A nanobody against a Trueperella pyogenes toxin

The starting design was a 125-residue nanobody that sat against a toxin from Trueperella pyogenes, with CDR2 mainly on the target's helices and CDR3 along one of its strands. All structures and binding effects described here were computed, and none was measured.

Target sequence, possibly a single domain: MHHRKAAPVKLAFSPLAKVDLSNIRDHTEEKWGPCQAELYLRELQTSLESLTDFPLRDRLRKELESACRSLTGSQHVIFYRCEDDAVVVVRILQRHMDIDSRLSDS

Starting design: QVQLVESGGGVVQTGDSLMLSCTVSGHTVNDLDAGWFRQTPRKQREFVAAILPGFGLTIYGNSVKGRFTVSRDNAKNMVYLRMNSLKPEDTAVYFCAVAGDGVITLQDAEEYNYWGQGTQVTVSS

Predicted structure:
């Protein structure tokens, strides 16, 4: 009996999430220099890749208009939603920011 | 206006490495979503890898993850695909593609606006 776990979902990025990523790179390089920035960006890369590997058990953000989940990293929280064949990264915001206000503005 | 030219394809042996290059003209590559796709004899185009503008986050298809690396050289306006540990299953025509209009699903070929003509990679056992 074979069953193929329909695992590989696509990873997608909203336009605002792409802007968030660029801002994170610029800020991290400015604050900590290129060496430390590269280490953190690799950590962030790993977190983003993990979103496609399994059903997500992360916190559901029911207070938002779209069913948004989050993955908390060391300095940023990744906000995403699950669709049939994709995980859509909606925003990547600094921890302890007013996240509800920023997601509503998007 | 935007034109893409792939190079670096060829015939190699199982286990070899190969680097493909994509020369982009008509637009700054750092501002573009860039991706690599491959087409097998059954003409099904498969996502290989993508690199996001600015930040340069990279995304890989499951069949190539850990073996292939996509990168960008902004000074030369080029995109690269380094392919390590090649297998016969990697035999395909490889295409470079770019988009500037905010591609959301990077794995979806239909979201890319500009395509190269392709370069053949053949991996012999």
């Amino acid at each position: 009996m074979h069953h193929r776990k329909a695992a590989p979902v696509k990873l997608a990025f909203s336009p605002l999430a792409k802007v968030d990523l660029s801002n994170i790179r610029d800020h991290t390089e400015e604050k900590w220099g290129p060496c430390q920035a590269e280490l953190y960006l690799r950590e962030l890369q790993t977190s983003l890749e993990s979103l496609t590997d399994f059903p997500l058990r992360d916190r559901l953000r029911k207070e938002l208009e779209s069913a948004c989940r989050s993955l908390t990293g060391s300095q940023h929280v990744i906000f995403y939603r699950c669709e049939d064949d994709a995980v859509v990264v909606v925003r990547i915001l600094q921890r302890h920011m007013d996240i509800d206000s920023r997601l509503s503005d998007s | 206006q935007v034109q893409l030219v792939e190079s670096g394809g060829g015939v190699v042996q199982t286990g070899d490495s190969l680097m493909l290059s994509c020369t982009v003209s008509g637009h700054t590559v750092n501002d573009l979503d860039a991706g690599w796709f491959r087409q097998t004899p059954r003409k099904q185009r498969e996502f290989v890898a993508a690199i996001l503008p600015g930040f340069g986050l990279t995304i890989y298809g499951n069949s190539v993850k850990g073996r292939f690396t996509v990168s960008r050289d902004n000074a030369k306006n080029m995109v690269y695909l380094r392919m390590n540990s090649l297998k016969p299953e990697d035999t395909a025509v490889y295409f470079c593609a770019v988009a500037g209009d905010g591609v959301i699903t990077l794995q979806d070929a239909e979201e890319y606006n500009y395509w190269g003509q392709g370069t053949q990679v053949t991996v012999s056992s």

Residues are numbered sequentially along each chain, not by an antibody scheme. The binder's Leu52, Leu57, Ile59 and Leu106 gathered around the target's Phe13, while its Phe55 lay on a neighbouring helical surface. Salt bridges joined the binder's Asp33, Lys65 and Asp108 to the target's Lys18, Glu49 and Lys10, respectively. Each variant was made from, and compared with, the best design up to that point, called the working design.

The first swap was p.Val103Glu, in CDR3, where valine's backbone had hydrogen-bonded to the target's Lys18. With it in place, the binder was predicted to outperform the start, and it became the working design. Glu103 touched the target's Phe13, Ser14 and Val88 and formed a salt bridge with Arg81, which probably outweighed repulsion from nearby Glu83. Backbone bonds shifted too: the binder's Gly102 took over the one to Lys18, Leu106 gained one to Leu11, and Ile104 lost one to Phe13.

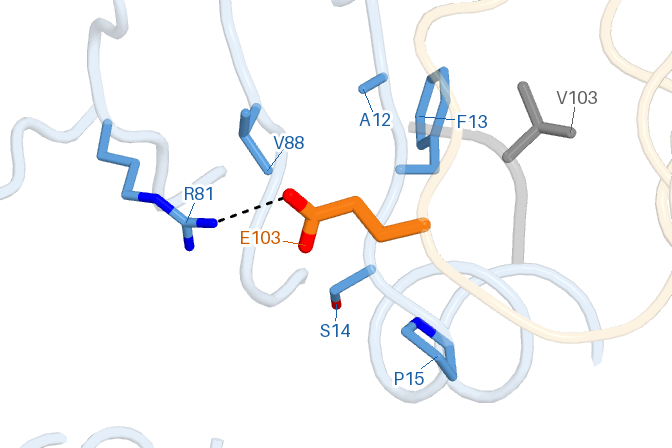
p.Val103Glu near the target's Phe13, Ser14 and Arg81, with the old binder laid onto the new pose, the old side chain gray, the new one orange and target residues blue. Only one of the repeated predictions is pictured each time, with dashes for its possible hydrogen bonds; some don't hold up in repeat predictions, and the text doesn't count them.

The swap p.Gln107Glu altered a CDR3 glutamine that rested on the target's Lys10 and hydrogen-bonded to the backbone of Leu11. When it was applied, predicted binding fell sharply. Glutamate kept the Lys10 contact but lost the bond, plausibly because its carboxylate cannot donate hydrogen as an amide can.

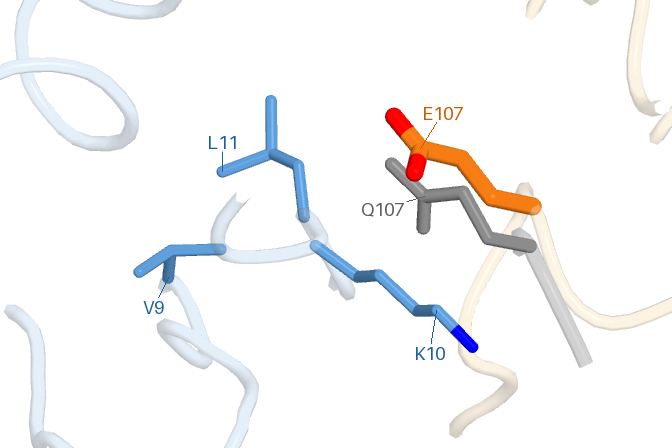
p.Gln107Glu beside the target's Val9, Lys10 and Leu11.

The same glutamine, with its links to Lys10 and Leu11, was replaced in p.Gln107Leu. Given this swap, the model expected greatly diminished binding. No reliable pose emerged, so new contacts could not be read. Leucine also lacks a side-chain donor, which supported the same explanation, and Gln107 stayed.

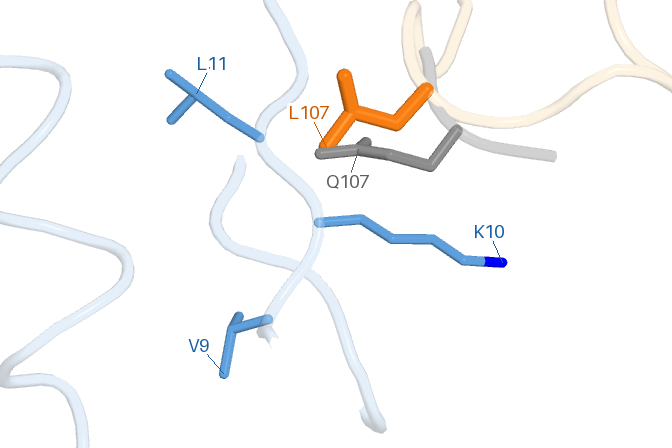
p.Gln107Leu with the target's Val9, Lys10 and Leu11.

In CDR2, p.Phe55Tyr added a hydroxyl to a ring that lay against the target's Leu21, Arg25 and Leu41. What this did to predicted affinity was leave it about unchanged, and it was not adopted. Tyrosine touched the same residues, while the position's backbone hydrogen bond moved from Arg25 to Ser22. The hydroxyl apparently added little.

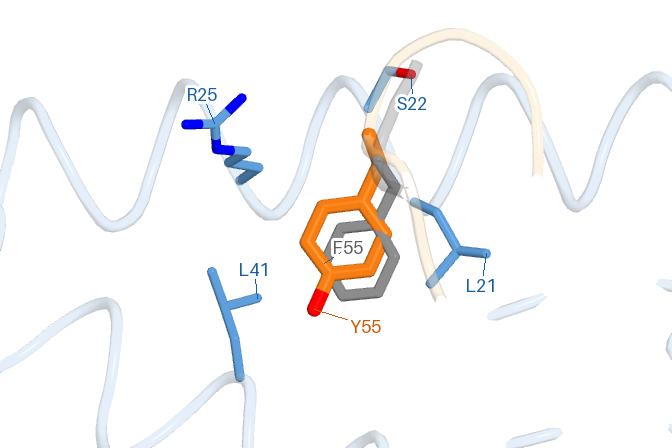
p.Phe55Tyr among the target's Leu21, Ser22, Arg25 and Leu41.

The swap p.Leu52Tyr enlarged a CDR2 residue that leaned on the target's Phe13. Once it was introduced, the computed verdict was severe impairment. The binder could not be placed with confidence. One possibility is that the space beside Phe13 fitted leucine but not a longer, rigid ring with a polar tip.

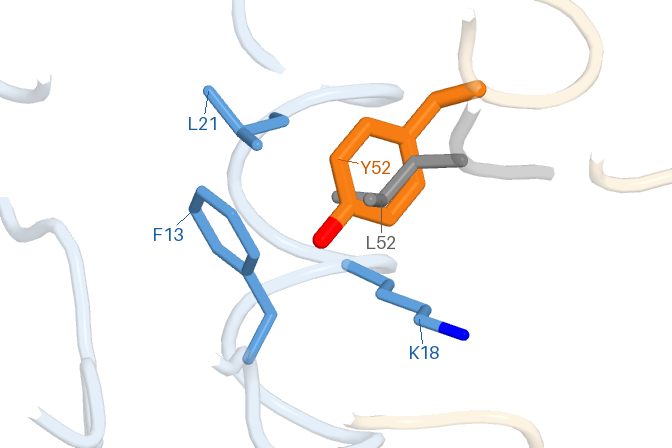
p.Leu52Tyr near the target's Phe13, Lys18 and Leu21.

With p.Phe55Asp, a small acid replaced the binder's ring against Leu21, Arg25 and Leu41. This variant was predicted to underperform the working design. Aspartate kept the contact and backbone bond with Arg25, without forming a salt bridge, and lost both target leucines. An unpaired charge beside that hydrophobic surface may have been costly.

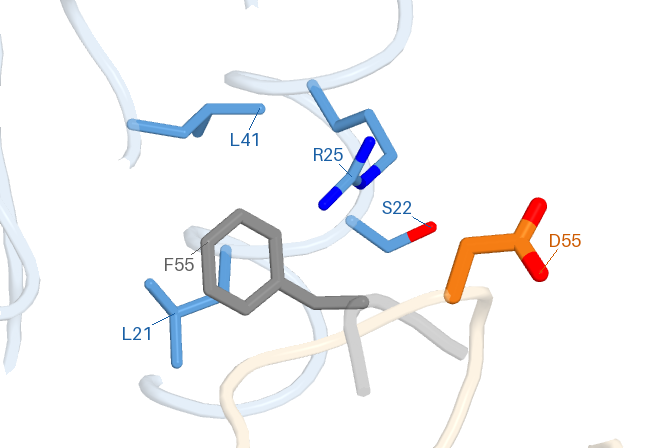
p.Phe55Asp with the target's Leu21, Ser22, Arg25 and Leu41.

In CDR3, p.Ile104Trp replaced a residue that only grazed the target's Leu11, Ala12 and Phe13. When it was applied, modelled binding went down. Trp104 made a backbone-to-backbone bond with Phe13, but the binder's Pro53 lost contact with Lys18, and its Phe55 no longer lay against Arg25. The bulky indole may have nudged CDR2 out of position.

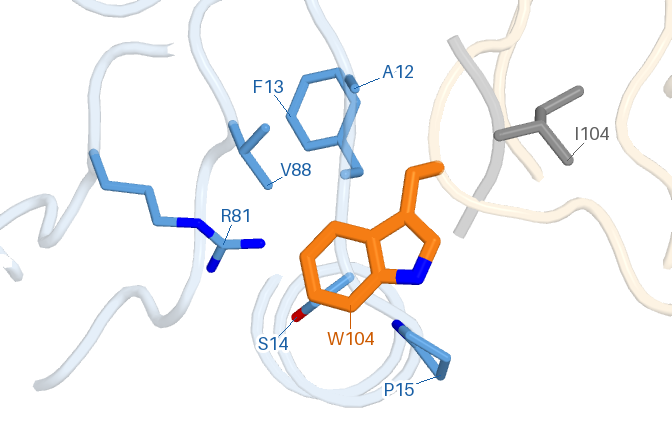
p.Ile104Trp near the target's Ala12, Phe13, Ser14 and Pro15.

The swap p.Asp108Ser removed a CDR3 acid that touched the target's Lys10 and formed a salt bridge with it. Given this change, the model expected essentially unaltered binding, and aspartate was retained. Serine hydrogen-bonded to the same lysine, suggesting that a neutral polar partner was enough here.

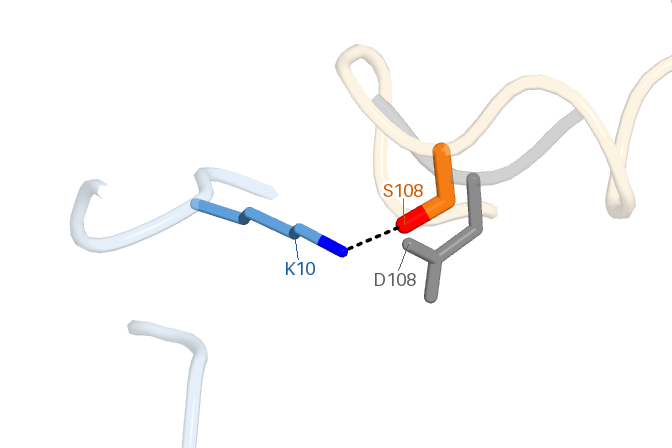
p.Asp108Ser beside the target's Lys10.

In CDR2, p.Thr58Gln replaced a threonine bonded to the target's Gln45 through both backbone and side chain. Its effect was to keep predicted affinity roughly level, so it was not carried forward. Only the backbone bond remained, which implied that the side-chain bond contributed little.

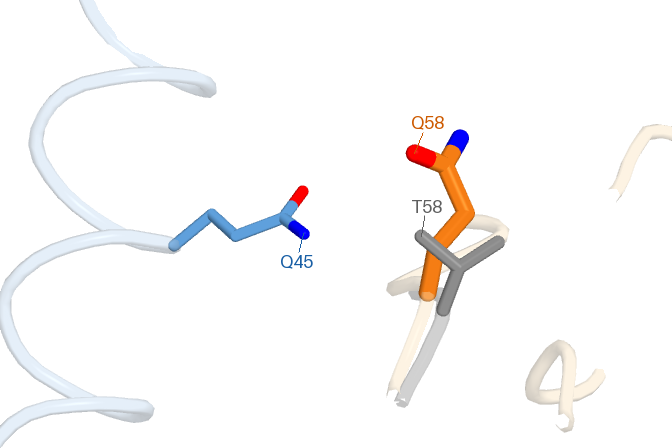
p.Thr58Gln beside the target's Gln45.

The swap p.Thr105Asn changed a CDR3 residue that sat against the target's Lys10. With it introduced, the predicted verdict was a large impairment. There was no trustworthy pose to explain why. Beta-branched threonine favours an extended backbone more than asparagine does, so it may have held the loop along the target's strand.

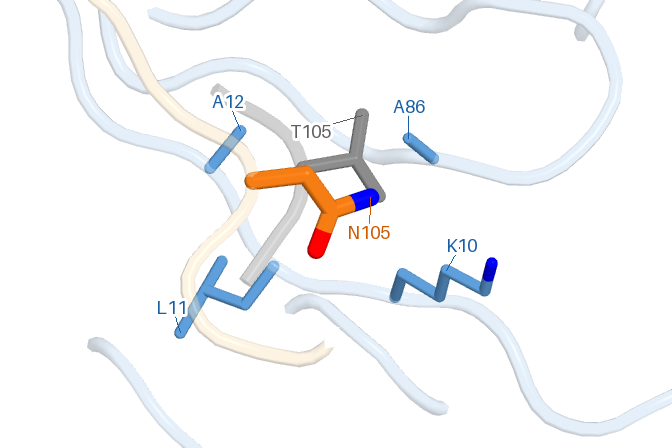
p.Thr105Asn near the target's Lys10, Leu11, Ala12 and Ala86.

Next door, p.Leu106Val shortened a side chain that touched the target's Phe13, at a position bonded backbone to backbone with Leu11. With valine in place, the binder was predicted to outperform the working design and replaced it. Both interactions survived, and the binder's Ile104 regained its backbone bond with Phe13, although Thr58 lost its side-chain bond to Gln45 and Glu103 its contact with Val88. Valine's preference for strand geometry may have helped CDR3 pair with the target.

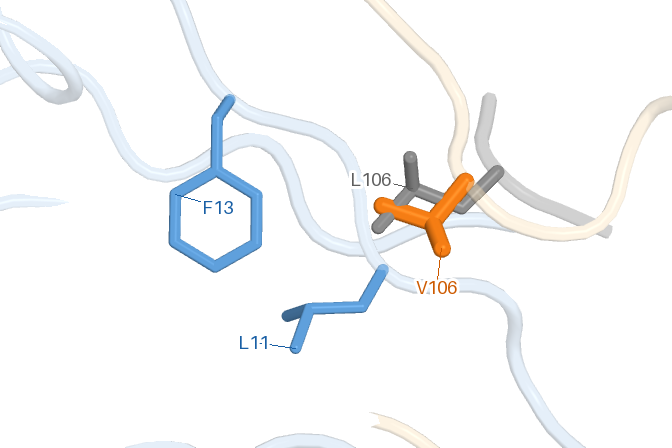
p.Leu106Val beside the target's Leu11 and Phe13.

The swap p.Phe55Ser removed the CDR2 ring, which by then touched the target's Leu21 and Leu41. When it was applied, predicted binding went up, and this variant became the working design. Serine kept the Leu21 contact, and its backbone bonded to Ser22 and Arg25. The binder's Leu57 shifted from Phe13 to Leu21, Ile59 reached Leu11, and Thr58 recovered its side-chain bond to Gln45. A small neutral residue perhaps let the loop settle closer. The ring was evidently dispensable, so aspartate's earlier result more likely reflected its charge or the loss of Leu21.

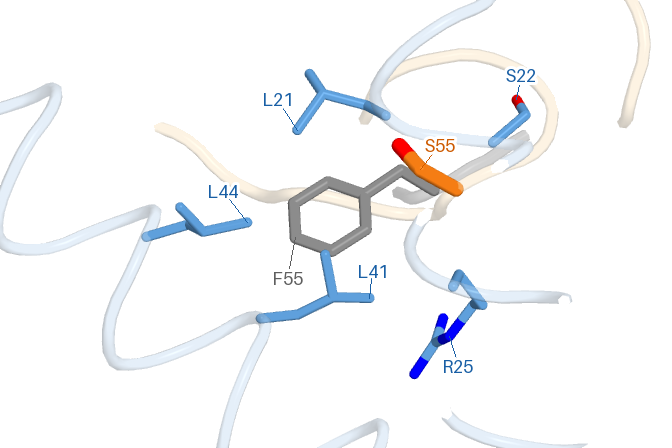
p.Phe55Ser among the target's Leu21, Ser22, Arg25 and Leu41.

Further along CDR2, p.Leu57Pro replaced a leucine nestled against the target's Leu21, Gln45 and Leu48. Given this swap, the model expected much weaker binding. It found no dependable arrangement of the complex. Proline has less hydrophobic reach and constrains the backbone, and either could have disturbed the fit against the helices.

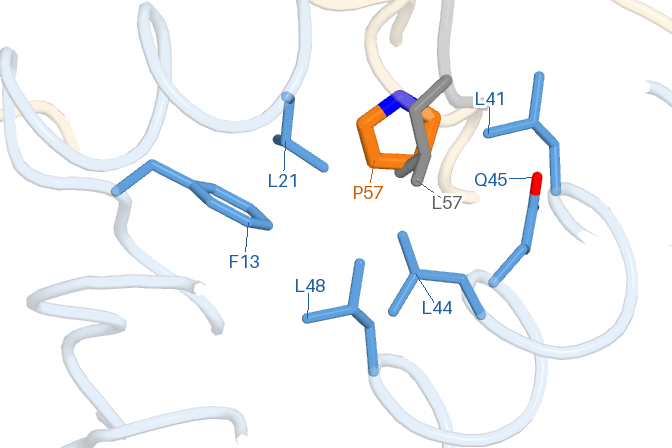
p.Leu57Pro near the target's Leu21, Gln45 and Leu48.

The swap p.Glu111Gln neutralised a CDR3 residue that had no lasting contact with the target. It left predicted affinity about where it was and was not kept. Glutamine likewise stayed clear of the target, the likely reason for the flat result, though the binder's Glu103 touched Val88 again.

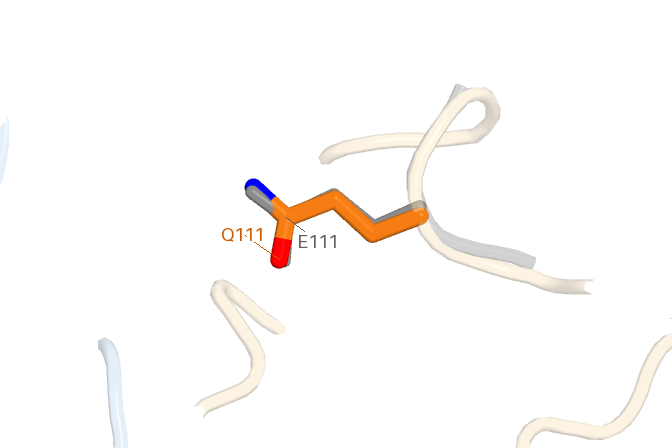
p.Glu111Gln, with no target residue close enough to be drawn.

In p.Glu103Pro, the binder gave up the glutamate that touched the target's Ser14 and paired with Arg81 near Glu83. Once this was introduced, the computed verdict was impairment. Proline touched the target's Pro15 instead. Like the original valine, it offered Arg81 no charge partner, suggesting that the salt bridge was worth more than relief from Glu83.

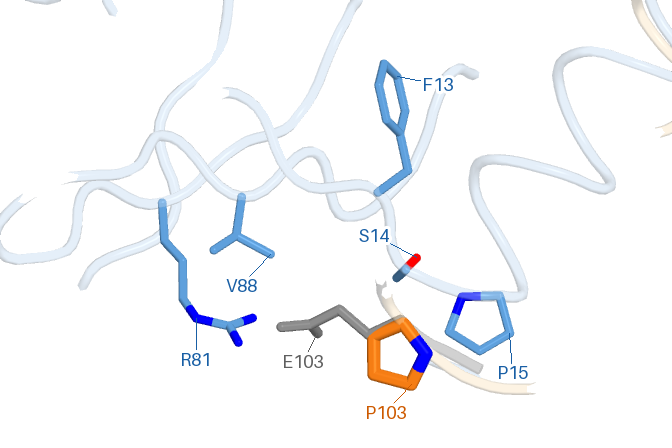
p.Glu103Pro near the target's Ser14, Pro15 and Arg81.

The swap p.Thr58Val exchanged a hydroxyl for a methyl in the CDR2 residue whose backbone and side chain bonded to the target's Gln45. With it in place, the binder was predicted to roughly match the working design, so threonine stayed. As with glutamine, the backbone bond persisted alone and seemed sufficient.

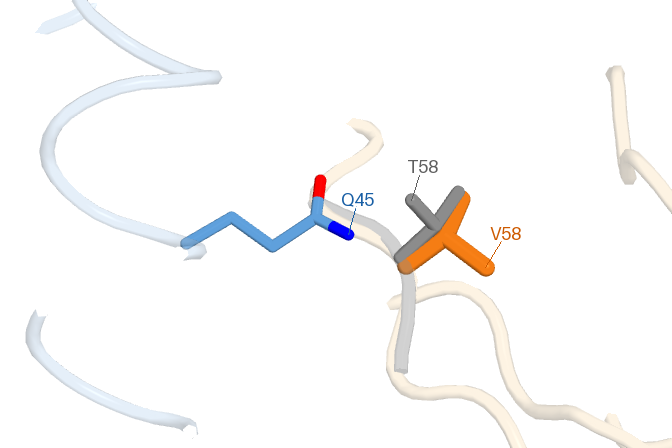
p.Thr58Val beside the target's Gln45.

The best design overall carried p.Phe55Ser/p.Val103Glu/p.Leu106Val. It was predicted to bind far better than the start, with a confidently modelled interface.

Final design: QVQLVESGGGVVQTGDSLMLSCTVSGHTVNDLDAGWFRQTPRKQREFVAAILPGSGLTIYGNSVKGRFTVSRDNAKNMVYLRMNSLKPEDTAVYFCAVAGDGEITVQDAEEYNYWGQGTQVTVSS

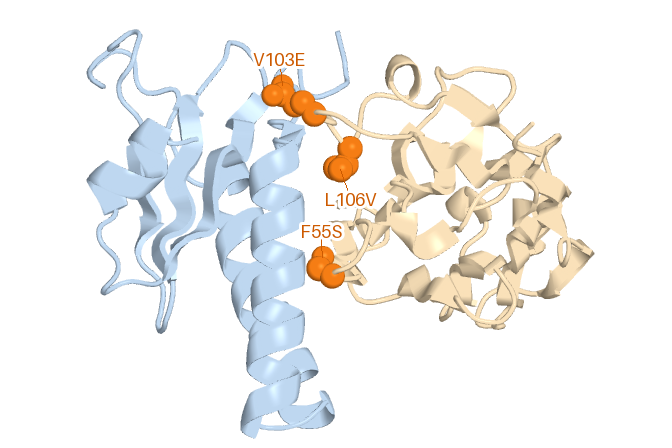
The whole final complex, with the target pale blue, the binder pale orange and the side chains that differ from the start as orange spheres.

Against this target, the predictions favoured a CDR3 running along the strand from Lys10 to Phe13, held by backbone bonds from binder positions 104 and 106. They preferred an acid at 103 facing the target's Arg81, isoleucine over tryptophan at 104, threonine at 105, compact valine at 106, and glutamine at 107 to bond with the backbone of the target's Leu11. In CDR2 they favoured leucine at 52 against the target's Phe13, leucine at 57 against its Leu21 and Leu48, and small, neutral serine at 55. The binder's Asp33 and Lys65 still formed salt bridges in the final design, but their importance was not tested.

Binder positions 58, 108 and 111 tolerated the swaps tried without predicted gain. The predictions argued against bulky aromatics at 52 and 104, aspartate at 55, proline at 57 or 103, asparagine at 105, and losing the side-chain amide at 107.